# Mutating a minibinder against an SMI1/KNR4 family protein

The target was an SMI1/KNR4 family protein from Actinomycetes.

Target sequence: MDTDSTGNPPTTTADRLARIDEVLTLPFPAGEESEDSGARSSGPGHHLLILRASQDFWDDRSPEVVEPAEQEIEVEFSALATALSERWGEPETVDLWPFLDRDDDAGVAPEPIGQLCNLAGSMQVWRVPGGTRWLGLAVGQADPEFPIWLLAGVGESAILPG

Starting binder sequence: MREEIRAVYKLMIKLVDSAMRGDMSREEMIELIRELGGEVEDEEAKRFLRMMEEVVETSPPGSAPFDLISLFKKFRRERRRQ

Modelled complex:
């Protein structure tokens, strides 16, 4: 399928890289804000993007439906990861699962990690040269019924575990 | 009712998907939430729908899908622990 559900030309890997580059130039706002389209949210110290989404799986979660949709997202993840690695070197893998804590008194994870840990188990992280920012790339899904998403997070290096 | 809770989840997924594509206005989302609210009798379903409506009403344009996902995860966690 070469068109999205709206009939528009498909977004390319180059388009997604350009989108990442654009967001990396944006200052972090003092308060929470988002794009009109809903694809980016931003706030103090962070941006979060949805770069691609599958269909939802409310009606059919069989492997025959889910696996091809997941594979399409994984192919794009790999293309982006390769391109980013060529620019910035090998990524670090950051495990997000430890931030998904069931304790109600737990401190708030610094964003965008707080949002990401609800969606993905891990991310590939590049430290962006020339500054104090990182870019994280992940494949995520809120629950089996939701779309599978290709996610990018931007944050400050000081919040990275490690 | 389990069936009414499932209907709320289905609406949530529809709203997230539509907000991601930009296919539905805030007003349209609220109308759908209220329409289902008039159809359900289960008190937990009604409570969740009120929380969804508040998110849609108060979220900045374009952040609603992320805020709804956060609410969904919180609601699912509450039900599993009870």
């Amino acid at each position: 399928m070469d068109t999205d559900s709206t009939g528009n030309p498909p977004t390319t890997t180059a388009d997604r890289l350009a989108r990442i580059d654009e967001v990396l130039t944006l200052p972090f706002p003092a308060g929470e804000e988002s794009e009109d389209s809903g694809a980016r949210s931003s706030g103090p110290g962070h941006h979060l993007l949805i770069l691609r989404a599958s269909q939802d799986f409310w009606d059919d979660r069989s492997p025959e439906v889910v696996e091809p949709a997941e594979q399409e997202i994984e192919v794009e993840f790999s293309a982006l990861a390769t391109a980013l690695s060529e620019r910035w070197g090998e990524p670090e893998t950051v495990d997000l699962w430890p931030f998904l804590d069931r304790d109600d008194d737990a401190g708030v994870a610094p964003e965008p990690i707080g949002q990401l840990c609800n969606l993905a188990g891990s991310m590939q992280v590049w430290r962006v040269p020339g500054g104090t920012r990182w870019l994280g790339l992940a494949v995520g899904q809120a629950d089996p019924e939701f779309p599978i998403w290709l996610l990018a997070g931007v944050g400050e290096s000081a919040i990275l575990p490690g | 009712m389990r069936e009414e809770i499932r209907a709320v989840y289905k609406l949530m997924i529809k709203l997230v998907d539509s907000a991601m594509r930009g296919d539905m206005s805030r007003e349209e989302m609220i109308e759908l939430i209220r329409e289902l609210g008039g159809e359900v009798e289960d008190e937990e379903a009604k409570r969740f729908l009120r929380m969804m409506e508040e998110v849609v009403e108060t979220s900045p344009p374009g952040s609603a899908p992320f805020d709804l996902i956060s609410l969904f995860k919180k609601f699912r966690r509450e039900r599993r622990r009870q």

All structures and binding outcomes here were predicted by a model, and none was measured experimentally.

Mutant 1. The first mutation changed the binder's phenylalanine 72 to lysine. In helix 4, Phe72 had rested against the target's Asp143 and Phe146. The mutant was expected to be a weaker binder, so the starting design remained the parent sequence, the one on which new mutants were built. The model could not place this mutant reliably, but a charged, flexible lysine was probably a poor substitute for a ring beside target Phe146.

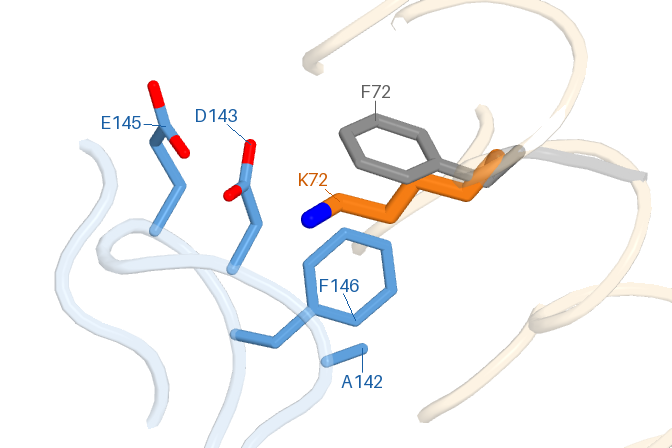
Phenylalanine 72 to lysine, overlaid on the earlier design's pose, with the old side chain gray, the new one orange, and target residues including Asp143 and Phe146 blue. Each close-up shows one of several predicted models, with close polar atoms joined by dashes; the text goes by what most predictions agree on, which may be fewer bonds.

Mutant 2. Two mutations came together: lysine 10 to arginine in helix 1 and serine 70 to alanine in helix 4. Lys10 had lain against target Trp58, while Ser70 had no consistent partner. The pair was predicted to boost binding greatly and entered the parent sequence. Arg10 kept the Trp58 contact and added a salt bridge to target Asp59, and Ala70 grazed target Asn118. Either mutation could have contributed, since neither was tested alone.

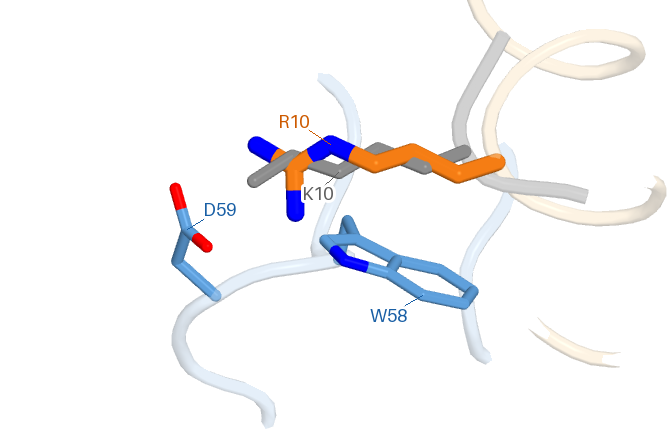
Lysine 10 to arginine, beside target Trp58 and Asp59.

Mutant 3. Changing phenylalanine 66 to tryptophan enlarged a helix 4 residue nestled among the target's Ser41, Leu48, Ile50, Gln115, Leu119, Trp149 and Leu151. The result was a large predicted loss, and the mutation was dropped. Trp66 no longer met Gln115 or Trp149. Elsewhere, binder Tyr9 left target Trp58, and binder Asp17 approached the like-charged target Asp56. In this sequence, the bigger ring may have disturbed how helix 1 sat.

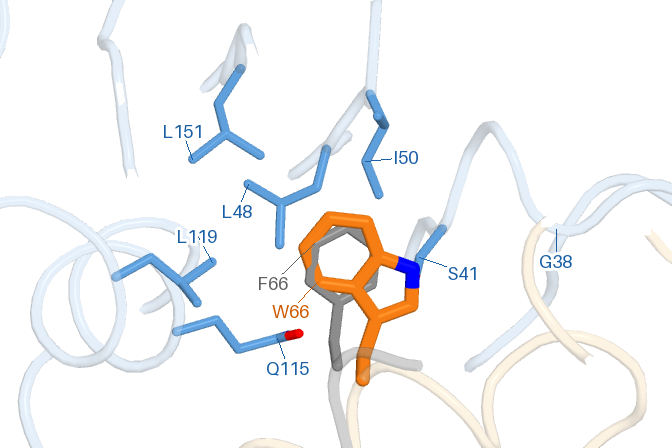
Phenylalanine 66 to tryptophan, among target Leu48, Ile50, Leu119 and Leu151.

Mutant 4. In helix 1, methionine 20 to arginine replaced a side chain that touched target Ile50, Ala53 and Trp149. This mutant came out ahead in the prediction and became the parent sequence. Arg20 kept those partners and formed a backbone-to-backbone hydrogen bond with target Gly38, while binder Ser63 gained a hydrogen bond to target Ser41. Arginine's long hydrocarbon stem probably packed much as methionine had, with the new bonds adding support.

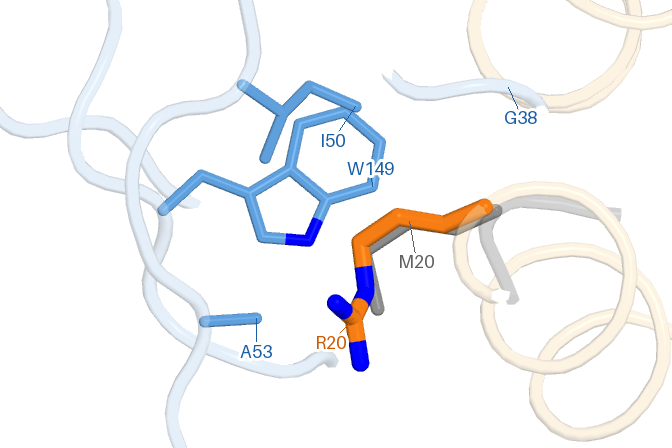
Methionine 20 to arginine, with target Gly38, Ile50, Ala53 and Trp149.

Mutant 5. Methionine 12 to leucine was paired with phenylalanine 66 to tryptophan. Met12, in helix 1, had touched target Phe146, and Phe66 still occupied its largely hydrophobic pocket. Predicted binding was about the same, and the parent sequence stayed. Leu12 retained Phe146, and Trp66 kept every target partner except Ser41. This mutant alone could not show whether Leu12 or the inherited Arg20 had made tryptophan tolerable.

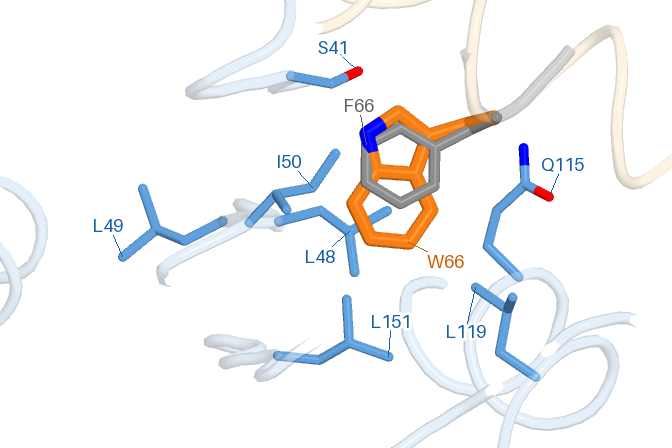
Phenylalanine 66 to tryptophan, near target Ser41, Leu48, Ile50 and Gln115.

Mutant 6. Methionine 12 to leucine returned, alongside serine 63 to aspartate in helix 4. The old residues had contacted target Phe146 and Ser41, respectively. The mutant came out level in the prediction and was not kept. Both contacts survived, including the hydrogen bond to Ser41. Asp63 sat near the negative charge of target Glu32, apparently at little net cost.

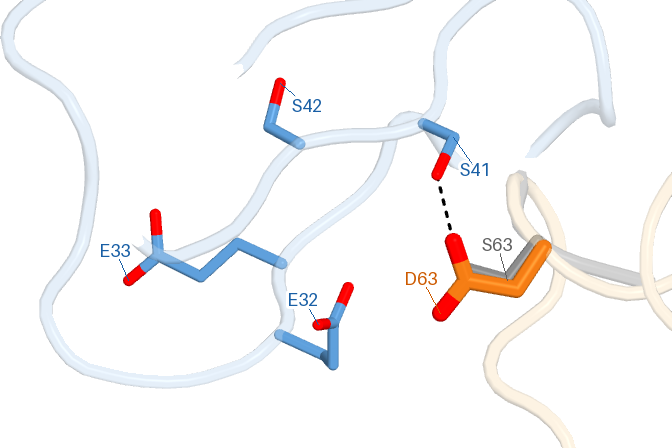
Serine 63 to aspartate, near target Glu32 and Ser41.

Mutant 7. Proline 65 to leucine altered a residue early in helix 4 that had leaned on target Gly38 and Trp149. It was predicted to diminish binding sharply and was discarded. Leu65 touched target Ile50 and Trp149, but binder Ala19 and Arg20 lost their backbone bonds to Gly38, and binder Met12 left target Phe146. The compact, rigid proline may have let the target's Gly38 loop settle against helix 1.

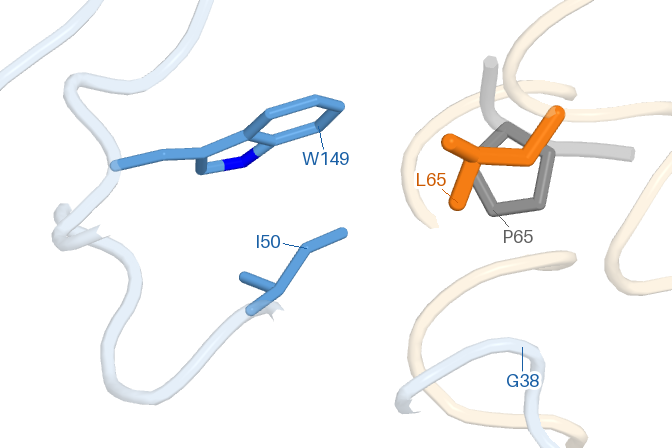
Proline 65 to leucine, with target Gly38, Ile50 and Trp149.

Mutant 8. Helix 4 received both glycine 62 to threonine and lysine 73 to glutamate. The Gly62 backbone had hydrogen-bonded to target Ser34, while Lys73 had touched target Asn118 and Ala142 and bonded to the latter's backbone. The pair came out far behind in the prediction and was set aside. The binder shifted: Thr62 bonded to the backbone of target Arg40, Glu73 kept only Asn118, and the hydrogen bonds to target Gly38 and Ser41 disappeared. Added bulk at 62 or a negative charge near the target's acidic Asp143 loop could have been responsible.

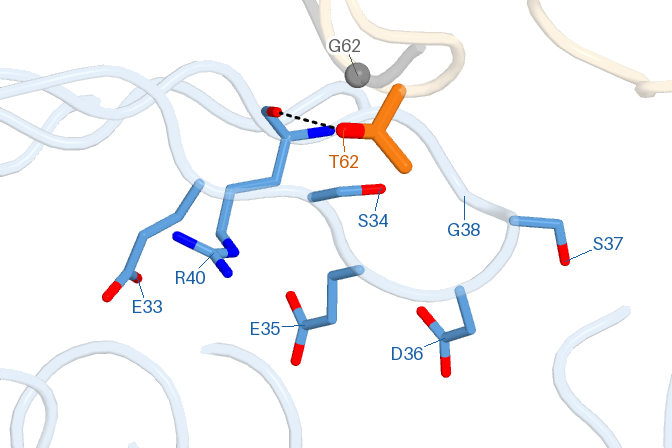
Glycine 62 to threonine, near target Ser34, Gly38 and Arg40.

Mutant 9. Proline 60 to leucine changed a binder loop residue that had only brushed target Glu32 and Ser34. There was no clear predicted gain or loss, so the parent sequence stood. Leu60 settled against target Glu32 and Glu33, while binder Ala19 lost its bond to target Gly38. A greasy side chain presumably had little to gain from these charged neighbors.

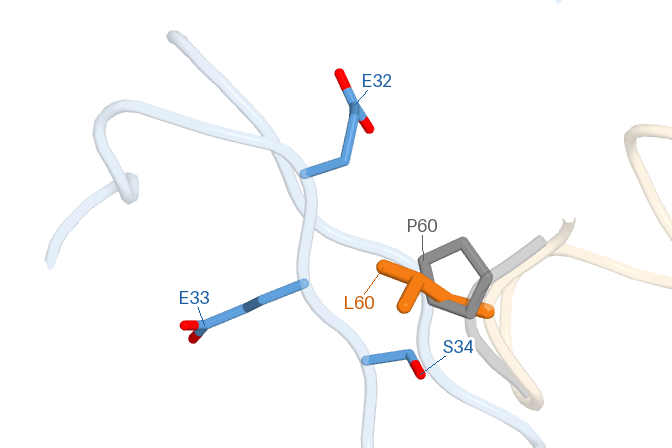
Proline 60 to leucine, beside target Glu32, Glu33 and Ser34.

Mutant 10. Aspartate 17 to isoleucine removed a helix 1 charge that had made only glancing contact with target Pro147. The mutant was expected to be a much weaker binder and was dropped. Yet Ile17 lay against target Asp56 and Pro147, and binder Val16 gained contact with target Phe146. These added contacts did not explain the loss.

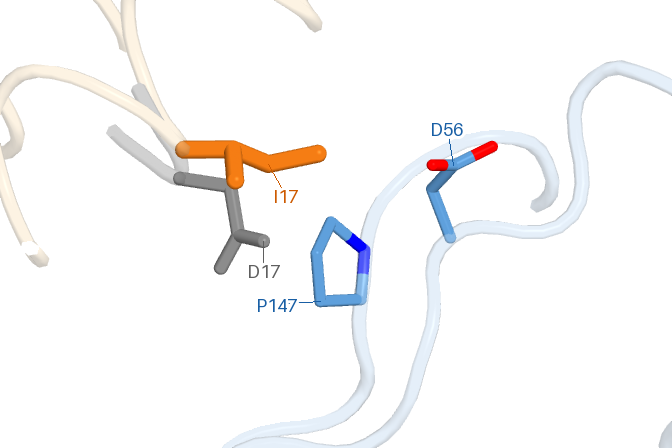
Aspartate 17 to isoleucine, with target Asp56 and Pro147.

Mutant 11. Arginine 20 to leucine was combined with alanine 64 to isoleucine. Arg20 had engaged target Gly38, Ile50, Ala53 and Trp149, whereas Ala64, in helix 4, had no lasting contact. A large predicted loss followed, and neither mutation was kept. Leu20 retained only Ile50, and Ile64 found no partner. Binder Ala19 also lost Gly38, and binder Phe66 lost target Leu151. The contacts pointed toward position 20, although the pair could not establish that.

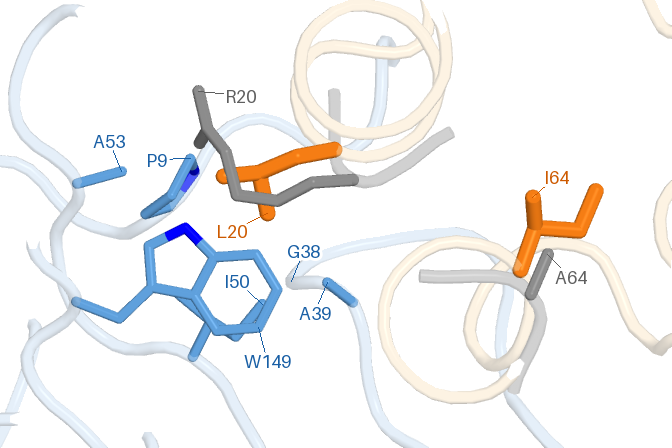
Arginine 20 to leucine and alanine 64 to isoleucine, with target Gly38, Ile50, Ala53 and Trp149.

Mutant 12. Arginine 20 to leucine was then made alone, starting from the same contacts. It was predicted to diminish binding greatly, so Arg20 stayed. Leu20 touched target Ile50 and Trp149 but lacked the Ala53 contact and the Gly38 bond. This mutation was therefore sufficient for a large loss, perhaps because branched leucine lacked the reach of arginine or methionine.

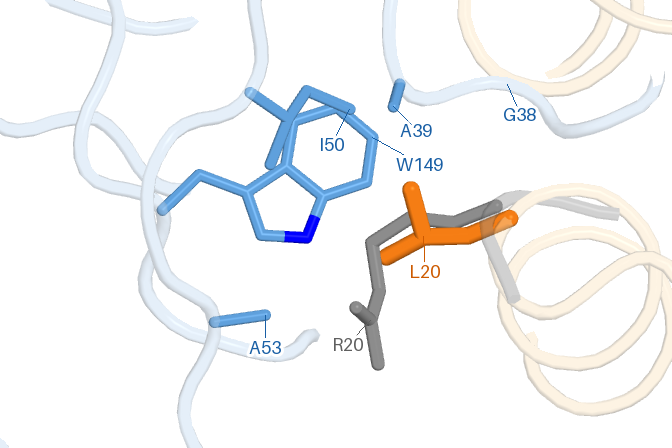
Arginine 20 to leucine, near target Gly38, Ile50, Ala53 and Trp149.

Mutant 13. Arginine 10 to lysine came with glutamate 44 to aspartate. Arg10 had contacted target Trp58 and Asp59, while Glu44, in helix 3, had no steady partner. The prediction was essentially unchanged, and the parent sequence remained. Lys10 kept Trp58 without the Asp59 salt bridge, and Asp44 stayed unengaged. The bridge thus seemed dispensable here, a caution against crediting it for mutant 2.

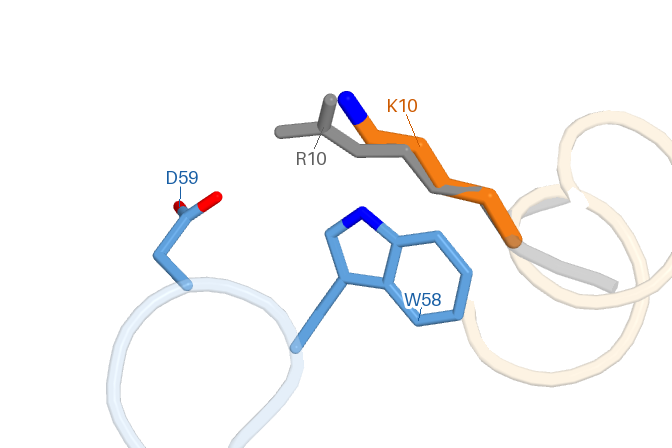
Arginine 10 to lysine, beside target Trp58 and Asp59.

Mutant 14. Arginine 6 to phenylalanine replaced another helix 1 residue lying against target Trp58. The mutant was expected to bind about as well as the parent sequence and was not adopted. Phe6 made the same contact, suggesting that an aromatic ring and arginine's stem served similarly there.

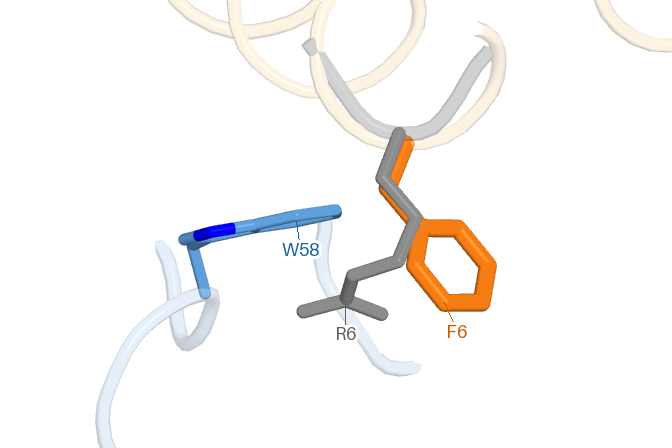
Arginine 6 to phenylalanine, beside target Trp58.

Mutant 15. Phenylalanine 66 to tryptophan was again tried alone, in the pocket around target Leu48, Ile50 and Trp149, now with Arg20 in the binder. It came out even in the prediction, and Phe66 stayed. Trp66 lost target Ser41 and Trp149 but kept the other partners. Leu12 was therefore unnecessary for the tolerance seen in mutant 5. Arg20, the only difference from mutant 3, may have steadied the interface.

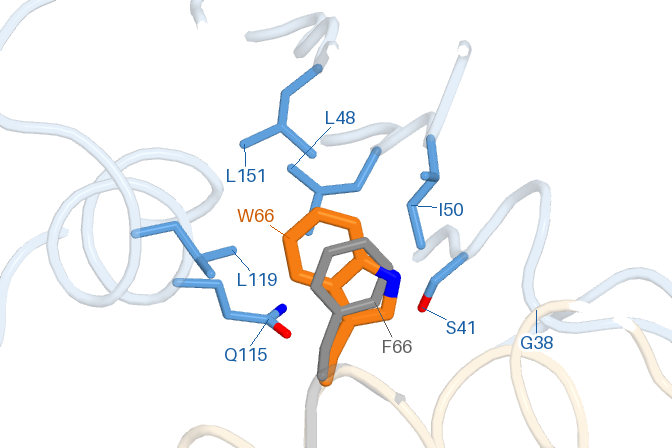
Phenylalanine 66 to tryptophan, among target Ser41, Leu48, Ile50 and Leu119.

Mutant 16. Arginine 6 to methionine accompanied lysine 73 to isoleucine. Arg6 had touched target Trp58, and Lys73 target Asn118 and Ala142. Predicted binding hardly moved, and the pair was not retained. Met6 kept Trp58, Ile73 kept only Asn118, and binder Phe66 lost target Gln115 and Leu119. New hydrogen bonds may have compensated, linking binder Arg76 and Gly62 to the backbones of target Ala142 and Glu35, respectively.

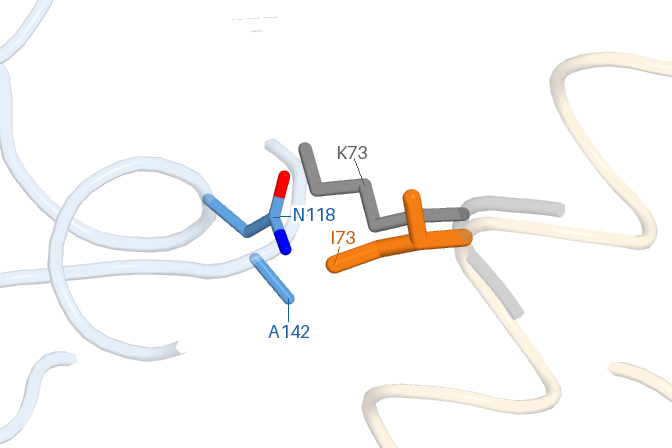
Lysine 73 to isoleucine, with target Asn118 and Ala142.

The best design was mutant 4, carrying lysine 10 to arginine, methionine 20 to arginine and serine 70 to alanine. It was expected to be a much stronger binder than the starting design, and its interface was modelled with confidence.

Final binder sequence: MREEIRAVYRLMIKLVDSARRGDMSREEMIELIRELGGEVEDEEAKRFLRMMEEVVETSPPGSAPFDLIALFKKFRRERRRQ

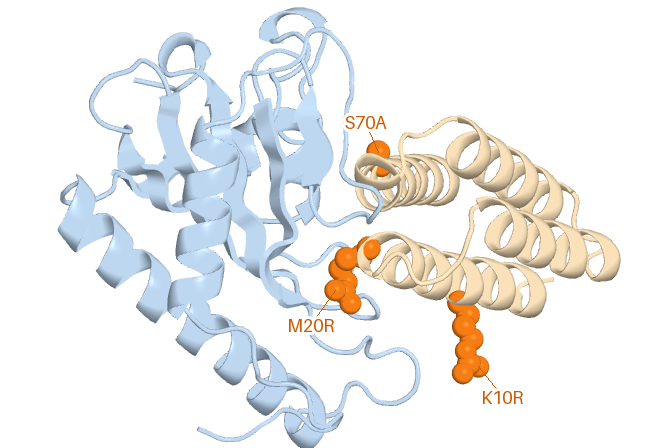
The final complex, with the target pale blue, the binder pale orange, and the side chains that differ from the start as orange spheres.

Against this target, the predictions favored an interface carried by binder helices 1 and 4. In helix 1, positions 6, 9, 10 and 13 covered target Trp58, with long or aromatic side chains accepted at 6 and either arginine or lysine at 10. Methionine or leucine at 12 suited target Phe146. Position 20 did best with arginine, which lay across target Ile50, Ala53 and Trp149 while its backbone bonded to Gly38.

In helix 4, the predictions favored proline at 65, phenylalanine at 66 in the hydrophobic pocket, and phenylalanine at 72 against target Phe146. Binder Ile69 added hydrophobic packing and Arg76 formed a salt bridge with target Asp143, though neither was varied. Ala70 belonged to the best design, but its own contribution remained unresolved.

The predictions disfavored isoleucine at binder position 17, leucine at 20 or 65, lysine at 72, and threonine at 62 combined with glutamate at 73. Tryptophan at 66 was neutral at best and costly without Arg20, so a mutation's predicted effect could depend on the sequence that received it.